A nanobody against the probable GTP-binding protein EngB

The surface that the nanobody covers on EngB, a probable GTP-binding protein from Bacillota, is assembled from two stretches of the target chain. One is a strand near the amino terminus, together with the loop that follows it. The other lies further along the sequence and runs from a short helical segment into a second loop. Both present aromatic and aliphatic side chains interspersed with lysines. All structures and effects on binding described here come from computational prediction, and none has been measured in the laboratory.

The target sequence is: MWLKNVKYLLSAPSKTFWPKDEKKEICIVGRSNVGKSTLINKMTNNKNMAKVSKTPGLTKYLNFFDIDKTYRLVDTPGYGYAKTSKNGNDAFAQMMHEYLYERKNLIAIVLIIDAKVGFTNNDILLLDMVQNANHKTLLITSKTDQLNQKMKHQLKKQVQECNEHYGFMDVIYYSKFDDSYQKVTSAILSIFENESVVQ

The starting nanobody, a single domain of 115 residues, is: EVQLVESGGGLVQAGESLRLSCAASGSISNFLEFGWYRQPPGKQREGVAAISNQDVTAYAESVKGRFAISKANAKNTVYLQMNSLRPEDTAVYYCKVIALSGEYWGQGTQVTVSS

Backbone model:
């Protein structure tokens, strides 16, 4: 199972260029190199979508994609990409603040964290912003194949503590070496089918 | 190296039309989006219109219905048809391209609309 007929629409540096329709959308966020592009490729069977996410000059824009002409997926730049952390993080935070507070089509955030790293300070700042904007988060941990049993236990404890605070819609432990991406795809489709646009 | 060359700017009266062109010199592989931006006198640069490689268009509300963005096939050229021009449309207009190789900007062309 995968997200079907995914088509790139446009890249938007600001709300001026956001698509002007009523399609439900989700937004995928995460640190640079967290494995977001690989997961997107597996979920969509579409290498060009992941390429857009990695393109220089697009690392500061929201990238809009249609799913089966019915739903929308929004891909963000990986945060922590900018070497000058204040300027890069400020621009990302401003873009995300505008998006989270003004985008009526948005029904959920999909946050990807690296299982070996856990939650970083930037992940927590984003989760706080998402919570303050009254949006829901689906949590995905990537690269779980790299954990021994002790690390898996530590990750699950950290995830439980964050889940108690943020109230994740679900938590999915993902590895690129198995079919766990199908659980992510199913969760996203369930979100589209069961969630309403936040007013 | 990629260069963008805008043309078609000038001085016109309110209510008239202009057509801007932006042509890429050099090679642009797998372009994703062309856009027009403008910087009014004393103001920050703002987005005007965009067209993706899938022919998806977006417009600023202030120009919707008056401006139309289009592109020429394999020539890597984009156009902005500006109808019913108003004095507030006075600005330096910039072409931008987003490609897999990066983001490129033109030098700008002046559009002045007198009342």
């Amino acid at each position: 199972m995968w997200l079907k007929n995914v088509k790139y629409l446009l890249s938007a540096p600001s709300k001026t260029f956001w698509p002007k329709d009523e399609k439900k959308e989700i937004c995928i966020v995460g640190r640079s190199n967290v494995g977001k592009s690989t997961l997107i490729n597996k979920m969509t069977n579409n290498k060009n979508m992941a390429k857009v996410s990695k393109t220089p000059g697009l690392t500061k824009y929201l990238n809009f994609f249609d799913i089966d002409k019915t739903y929308r997926l929004v891909d963000t730049p990986g945060y922590g990409y900018a070497k000058t952390s204040k300027n890069g993080n400020d621009a990302f935070a401003q873009m995300m603040h505008e998006y989270l507070y003004e985008r009526k089509n948005l029904i959920a955030i999909v946050l990807i964290i690296d299982a070996k790293v856990g939650f970083t300070n930037n992940d927590i700042l984003l989760l706080d912003m998402v919570q303050n904007a009254n949006h829901k988060t689906l949590l995905i941990t990537s690269k779980t194949d790299q954990l021994n049993q002790k690390m898996k236990h530590q990750l699950k404890k950290q995830v439980q503590e964050c889940n108690e605070h943020y109230g994740f819609m679900d938590v999915i432990y993902y590895s690129k070496f198995d079919d766990s991406y199908q659980k992510v795809t199913s969760a996203i489709l369930s979100i589209f089918e069961n969630e309403s646009v936040v007013q | 190296e990629v260069q963008l060359v805008e043309s078609g700017g000038g001085l016109v009266q309110a209510g008239e039309s202009l057509r801007l062109s932006c042509a890429a010199s050099g090679s642009i592989s797998n372009f994703l989006e062309f856009g027009w931006y403008r910087q009014p006198p004393g103001k920050q640069r703002e987005g005007v219109a965009a067209i993706s490689n899938q022919d998806v268009t977006a417009y600023a509300e202030s120009v919707k219905g008056r401006f139309a963005i289009s592109k020429a096939n394999a020539k890597n050229t984009v156009y902005l048809q500006m109808n019913s021009l108003r004095p507030e449309d006075t600005a330096v207009y910039y072409c931008k391209v987003i490609a897999l190789s990066g983001e490129y900007w033109g030098q700008g062309t002046q559009v002045t609309v007198s009342s």

Residues are numbered sequentially along each chain, without an antibody numbering scheme. Every substitution is in the binder, whose three complementarity-determining loops are called CDR1, CDR2 and CDR3. Each variant is made from, and compared with, the running best, which is initially the starting design.

1. The first variant carries Phe31Tyr in CDR1, where the phenylalanine makes no persistent contact with the target. The substitution is predicted to strengthen binding greatly, and the variant becomes the running best. The tyrosine makes no persistent contact either, so the contacts do not explain the gain. Its hydroxyl might suit an exposed position or influence the shape of the loop, but this is conjecture.

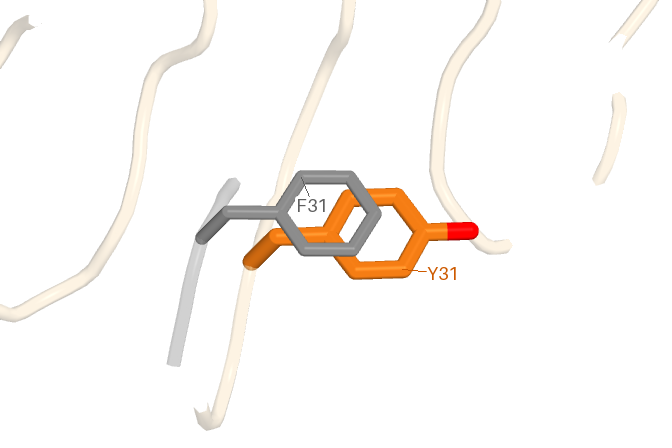
Phe31Tyr is shown with no target residue near enough to draw, in the close-up colours of gray for the old side chain, orange for the new and blue for any target residues. In every panel, a dashed line is a polar contact in that particular model; some don't hold up in repeat predictions, and the text doesn't count them.

2. Lys96Arg alters a CDR3 lysine that forms a hydrogen bond with target Tyr61. Affinity is expected to fall sharply, and the lysine is kept. The arginine bonds to the backbone of target Gly57 instead. Binder Ile98 loses its packing on Tyr61, and binder Glu103 loses its hydrogen bond to that residue while coming to rest against Gly57. Further away, framework Tyr37 parts from target Phe17. Although the positive charge is conserved, the longer, broader arginine appears to disturb the whole group of contacts around Tyr61.

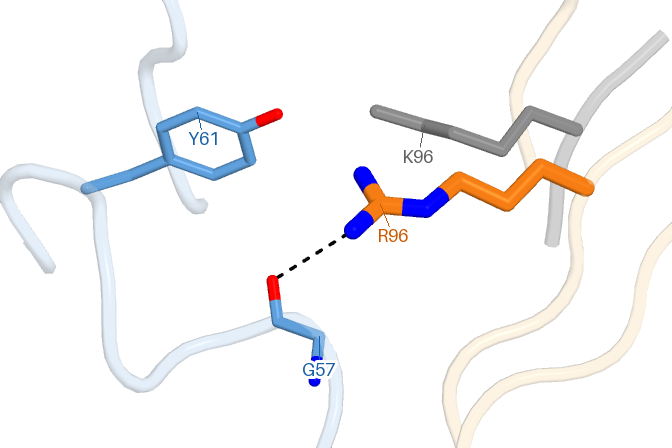
Lys96Arg is shown with target Gly57 and Tyr61.

3. This variant combines Glu33Thr in CDR1 with Ala50Arg and Gln54Tyr in CDR2. Glu33 forms hydrogen bonds with target Tyr8 and the backbone of Ser11, Ala50 lies against target Phe17, and Gln54 grazes target Lys7 and Tyr8. Together the substitutions are predicted to weaken binding severely, and none is retained. The variant cannot be placed on the target with confidence, so its contacts are unknown. Threonine may be too short to make the glutamate's bonds, and arginine may crowd Phe17, but the effects cannot be separated here.

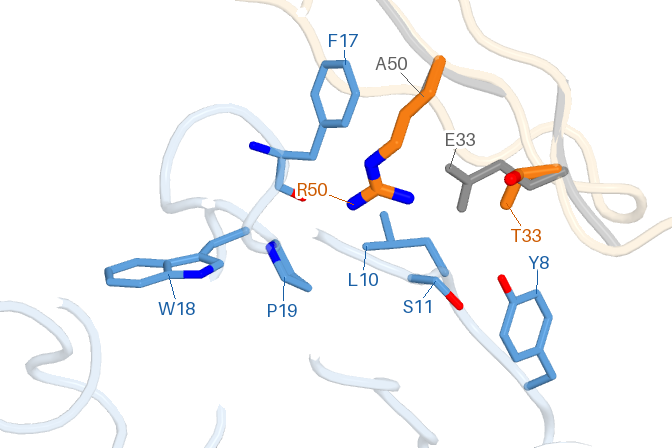
Glu33Thr and Ala50Arg are shown in the variant superimposed on the earlier design's pose, near target Tyr8, Leu10, Ser11 and Phe17.

4. In CDR3, Leu100Phe replaces a leucine that rests against target Lys51. The change is expected to reduce affinity, leaving the running best as it stands. Phenylalanine rests against the same lysine and finds no additional partner. The contacts therefore offer little explanation, although a rigid ring may fit beside this helical segment less easily than a smaller aliphatic side chain.

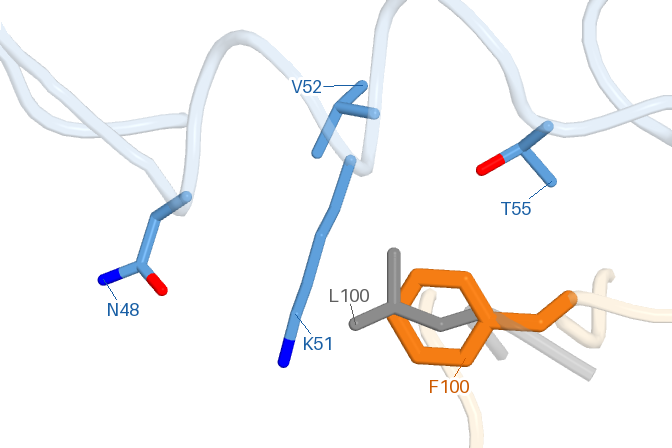
Leu100Phe is shown with target Asn48, Lys51, Val52 and Thr55.

5. Glu33Gln exchanges a carboxylate for an amide at the CDR1 position that bonds to target Tyr8 and the backbone of Ser11. This is predicted to strengthen binding, and the variant becomes the running best. Glutamine preserves both hydrogen bonds and also packs against target Leu10. It has the same reach as glutamate, but a neutral group is less costly to withdraw from water, which probably suits a site next to a hydrophobic side chain. The amide can also donate hydrogen bonds as well as accept them.

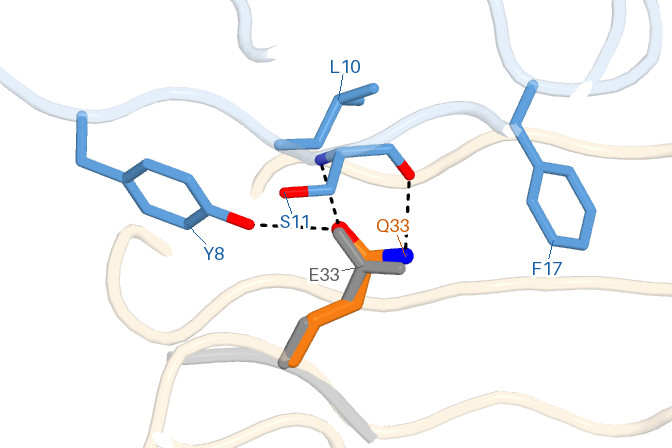
Glu33Gln is shown with target Tyr8, Leu10, Ser11 and Phe17.

6. Ser52 of CDR2 lies against target Tyr8 and Leu10 and forms a hydrogen bond with the backbone of Leu9. The substitution Ser52Asn is expected to reduce affinity drastically and is discarded. No reliable binding arrangement emerges for the variant. Since asparagine is also able to form hydrogen bonds, size is the likelier difficulty: this position sits close against the target strand and may have no room for anything larger than serine.

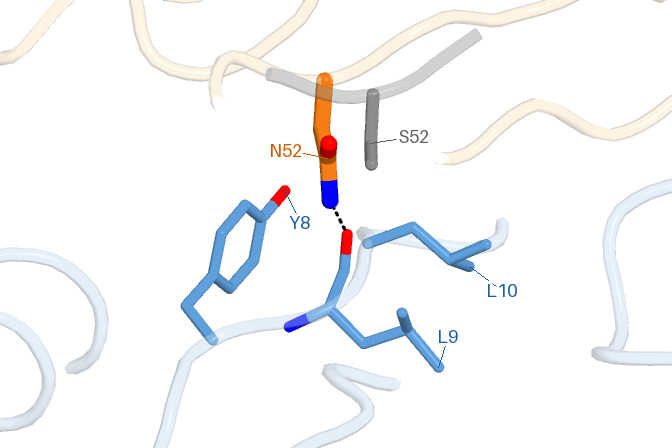
Ser52Asn is shown with target Tyr8, Leu9 and Leu10.

7. Gln54Tyr is now made alone, at a CDR2 glutamine that packs against target Lys7 in the running best. Weaker binding is predicted, so the glutamine stays. The tyrosine lies against target Tyr8 instead of Lys7. Meanwhile binder Ser52 loses contact with target Leu10, and binder Glu103 loses its salt bridge to target Lys60. The new aromatic contact seems to come at the price of a small shift in the binder that is felt across the interface.

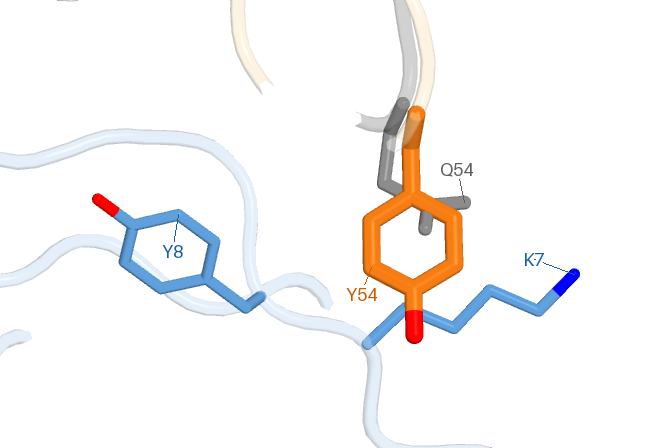
Gln54Tyr is shown with target Lys7 and Tyr8.

8. Ile98Ser places a small polar residue in CDR3 where isoleucine packs against target Leu58 and Tyr61. The variant is expected to lose much of its affinity and is not carried forward. Serine still reaches Leu58 but not Tyr61. Binder Leu100 also loses contact with target Val52, and the salt bridge between binder Glu103 and target Lys60 disappears. The isoleucine probably fills a hydrophobic space and, in doing so, steadies the rest of its loop.

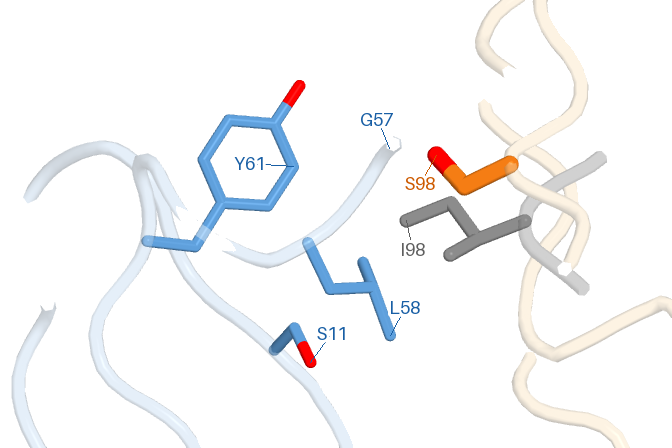
Ile98Ser is shown with target Ser11, Gly57, Leu58 and Tyr61.

9. Leu32Glu in CDR1 is introduced with Ser52Asp and Asn53His in CDR2. Leu32 contacts target Tyr8 and Val52, Ser52 sits against the strand from Tyr8 to Leu10, and Asn53 only brushes Tyr8. The combination is predicted to weaken binding greatly and is set aside. Its position on the target is too uncertain for contacts to be assigned. Two carboxylates would be poorly suited to such nonpolar surroundings, and aspartate resembles in size the asparagine of variant 6, but no single substitution can be held responsible.

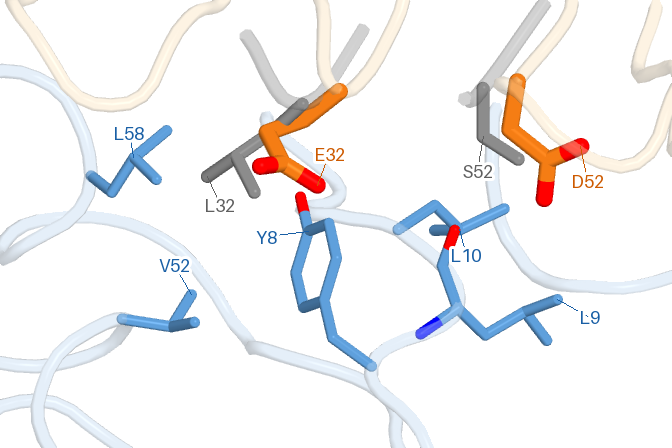
Leu32Glu and Ser52Asp are shown with target Tyr8, Leu9, Leu10, Val52 and Leu58.

10. Ser52Asn, Ile98Leu and Leu100Phe are made together. The serine bonds to the backbone of target Leu9 and touches its two neighbours, the isoleucine contacts target Leu58 and Tyr61, and the leucine contacts target Lys51 and Val52. A large reduction in affinity is expected, and the running best is unchanged. Again, no dependable model of the complex is obtained. Ser52Asn has this effect on its own and could account for the result, so little is learned about leucine at position 98.

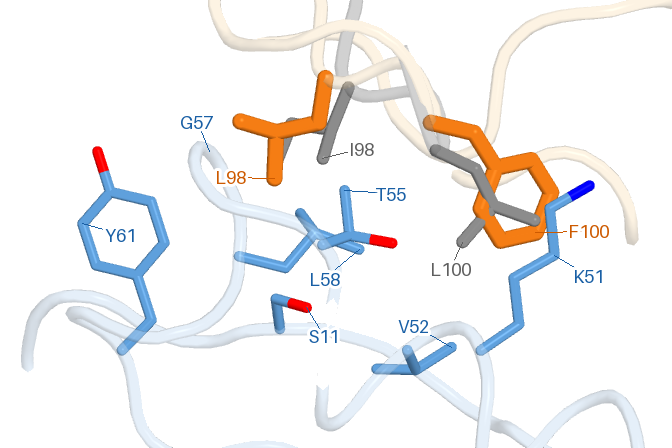
Leu100Phe and Ile98Leu are shown with target Lys51, Val52, Leu58 and Tyr61.

11. Val56Ser changes a CDR2 valine that makes only marginal contact with target Leu9 and Leu10. Binding is predicted to remain essentially the same, and the running best keeps its valine. The serine settles against Leu9. Valine apparently contributes little here, so exchanging it for another short side chain costs little, even when the replacement is polar.

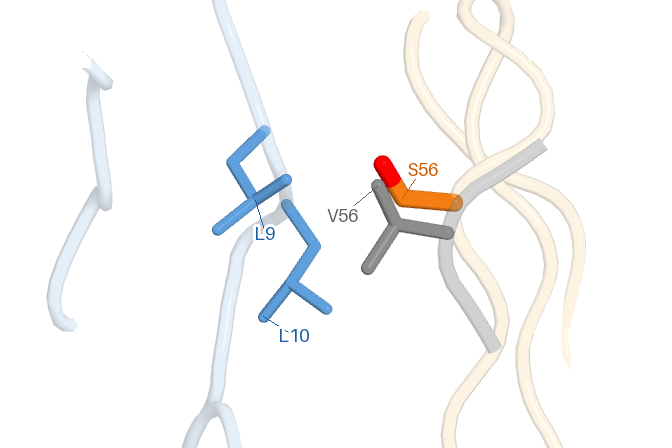
Val56Ser is shown with target Leu9 and Leu10.

12. Ala50Thr, Ser52Met and Tyr59Glu all fall in CDR2. Ala50 rests on target Phe17, Ser52 lies along the strand at Tyr8, Leu9 and Leu10, and Tyr59 grazes target Thr16. The set is predicted to weaken binding substantially and is dropped. The prediction does not settle on a convincing placement for this variant. A methionine at position 52 would fit the idea that larger side chains are crowded there, although the other two substitutions may also contribute.

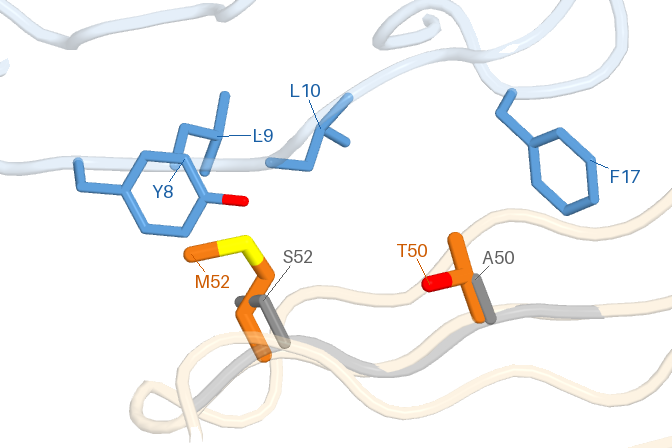
Ser52Met and Ala50Thr are shown with target Tyr8, Leu9, Leu10 and Phe17.

13. Ser52Gly, Asn53Pro and Val56Met also alter CDR2. They replace the serine that bonds to the backbone of target Leu9, the asparagine that brushes target Tyr8, and the valine at the fringe of target Leu9 and Leu10. Together they are expected to enhance affinity, and all three pass into the new running best. Gly52 gives up the hydrogen bond and only skims the strand. Pro53, however, packs against Tyr8, and Met56 extends across Leu9, Leu10 and target Pro19. Binder Gln54 gains contact with Leu9, while binder Leu100 loses contact with target Val52. Broader hydrophobic packing plausibly outweighs the lost bond, with glycine perhaps making room for it, but the gain can be credited only to the group.

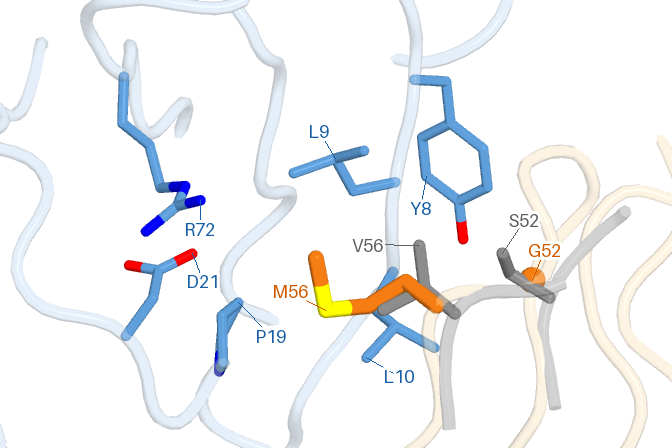
Val56Met and Ser52Gly are shown with target Tyr8, Leu9, Leu10 and Pro19.

14. Gly102Gln adds a side chain to a CDR3 position that lightly touches target Thr55 and Gly57. Much weaker binding is predicted, and the glycine is retained. The glutamine merely grazes Gly57, a change in contacts too small to explain the loss. Glycine can adopt backbone angles that are unfavorable for other residues, and the loop may rely on that freedom.

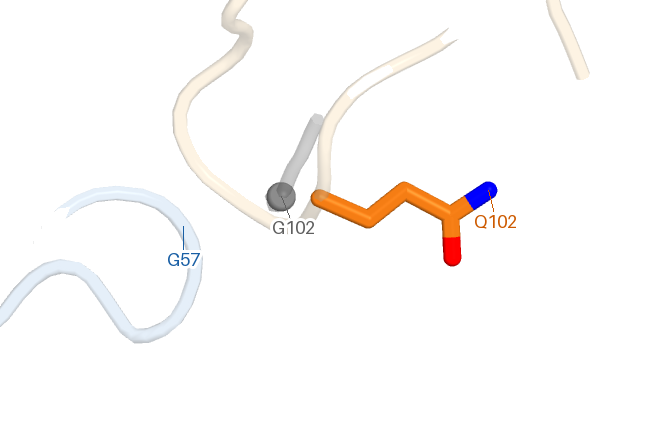
Gly102Gln is shown with target Gly57.

15. Ala50His in CDR2 accompanies Ala99Asp and Glu103Asp in CDR3. Ala50 contacts target Phe17 and Ala99 skims target Thr55, while Glu103 forms a salt bridge with target Lys60 and both bonds to and packs against Tyr61. The combination is expected to reduce affinity markedly and is not adopted. His50 touches Phe17 and target Leu10, Asp99 grazes target Gly57 and Leu58, and Asp103 keeps the glutamate's interactions. Binder Tyr31 now packs against target Tyr8 and Lys51 and bonds to Asn48, but binder Gln54 parts from target Leu9 and binder Ile98 from Leu58. The binder may be tilted by the bulkier histidine or by the charge near Leu58, though neither is tested alone. Additional contacts evidently do not guarantee a better predicted fit.

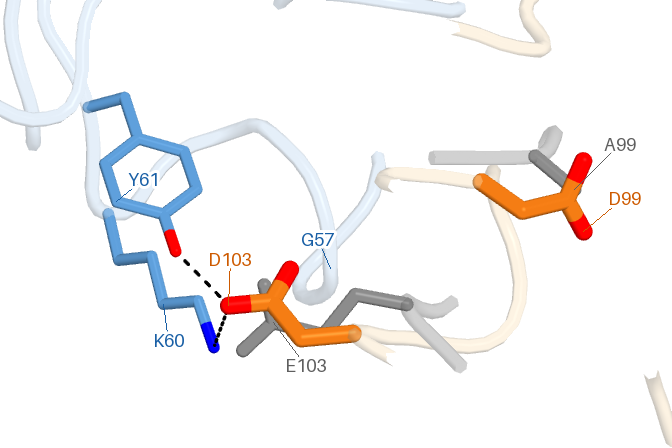
Glu103Asp and Ala99Asp are shown with target Gly57, Lys60 and Tyr61.

16. Leu100Val shortens the CDR3 side chain that rests against target Lys51. Affinity is expected to be about the same, and leucine remains in the running best. Valine no longer packs against Lys51 and only brushes target Thr55 and Pro56. The Lys51 contact thus seems dispensable. Taken with variant 4, this suggests that the position accepts a smaller aliphatic residue more readily than an aromatic one.

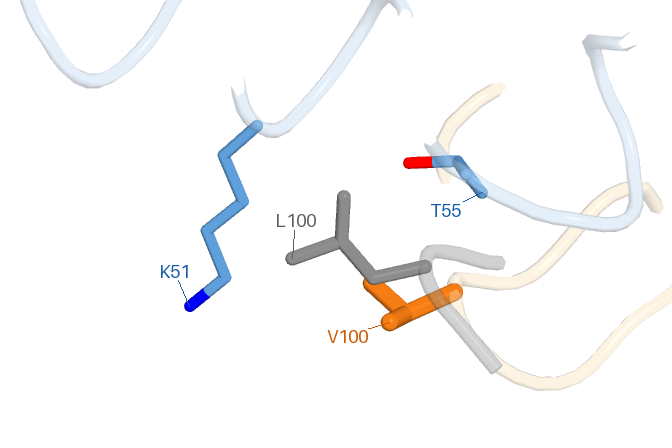
Leu100Val is shown with target Lys51 and Thr55.

17. Pro53Asp replaces the CDR2 proline that packs against target Tyr8. It is predicted to weaken binding, so the proline is kept. Aspartate also lies against Tyr8, and its backbone forms a new hydrogen bond with the backbone of target Leu9, but binder Gln54 loses its contact with Leu9. That bond appears not to compensate for exchanging a rigid, nonpolar ring for a charged side chain beside an aromatic residue.

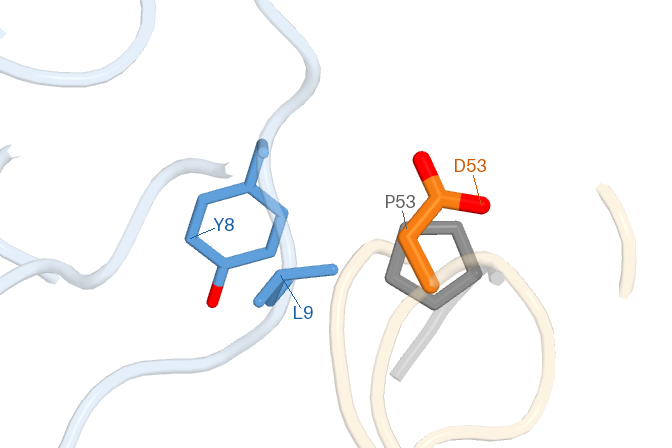
Pro53Asp is shown with target Tyr8 and Leu9.

The best design overall is variant 13, which differs from the start by Phe31Tyr, Glu33Gln, Ser52Gly, Asn53Pro and Val56Met. It is predicted to bind far more strongly than the starting nanobody, although its modelled interface carries only moderate confidence.

Its sequence is: EVQLVESGGGLVQAGESLRLSCAASGSISNYLQFGWYRQPPGKQREGVAAIGPQDMTAYAESVKGRFAISKANAKNTVYLQMNSLRPEDTAVYYCKVIALSGEYWGQGTQVTVSS

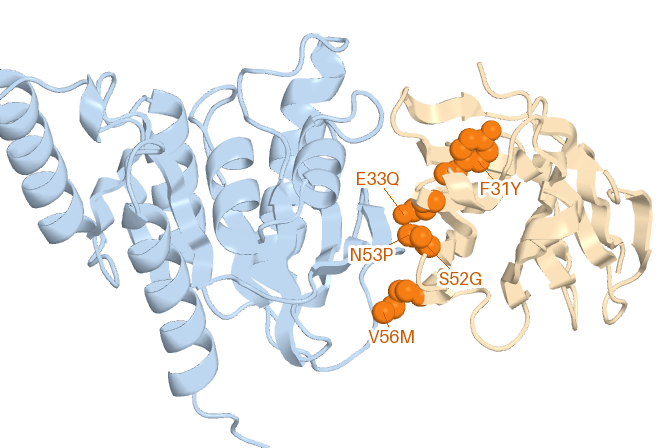
The whole final complex is shown with the target in pale blue, the binder in pale orange and the side chains that differ from the start as orange spheres.

Along the target strand from Lys7 to Ser11, the predictions favor close, largely uncharged contacts. Binder position 33 is best served by glutamine, which bonds to Tyr8 and the Ser11 backbone while lying against Leu10. Glycine at 52, proline at 53 and methionine at 56 are favored as a set, covering Tyr8, Leu9, Leu10 and Pro19, and glutamine is preferred to tyrosine at 54. Binder Leu32 spans target Tyr8 and Val52, while binder Tyr37, Ala50 and Ala58 meet target Phe17, although none of these four is tested alone. Tyrosine is strongly favored over phenylalanine at binder position 31, for reasons the contacts do not reveal.

Around target Leu58, Lys60 and Tyr61, the predictions favor lysine at binder position 96, a hydrophobic residue such as isoleucine at 98 and glycine at 102. An acidic residue at 103 supplies the modelled salt bridge, and either leucine or valine suits position 100. The clearest changes to avoid are arginine at 96, serine at 98, glutamine at 102, aromatic rings at 54 or 100, and aspartate in place of proline at 53. Every variant that enlarges position 52 beyond serine or position 50 beyond alanine is also predicted to bind much more weakly, though only Ser52Asn is examined in isolation.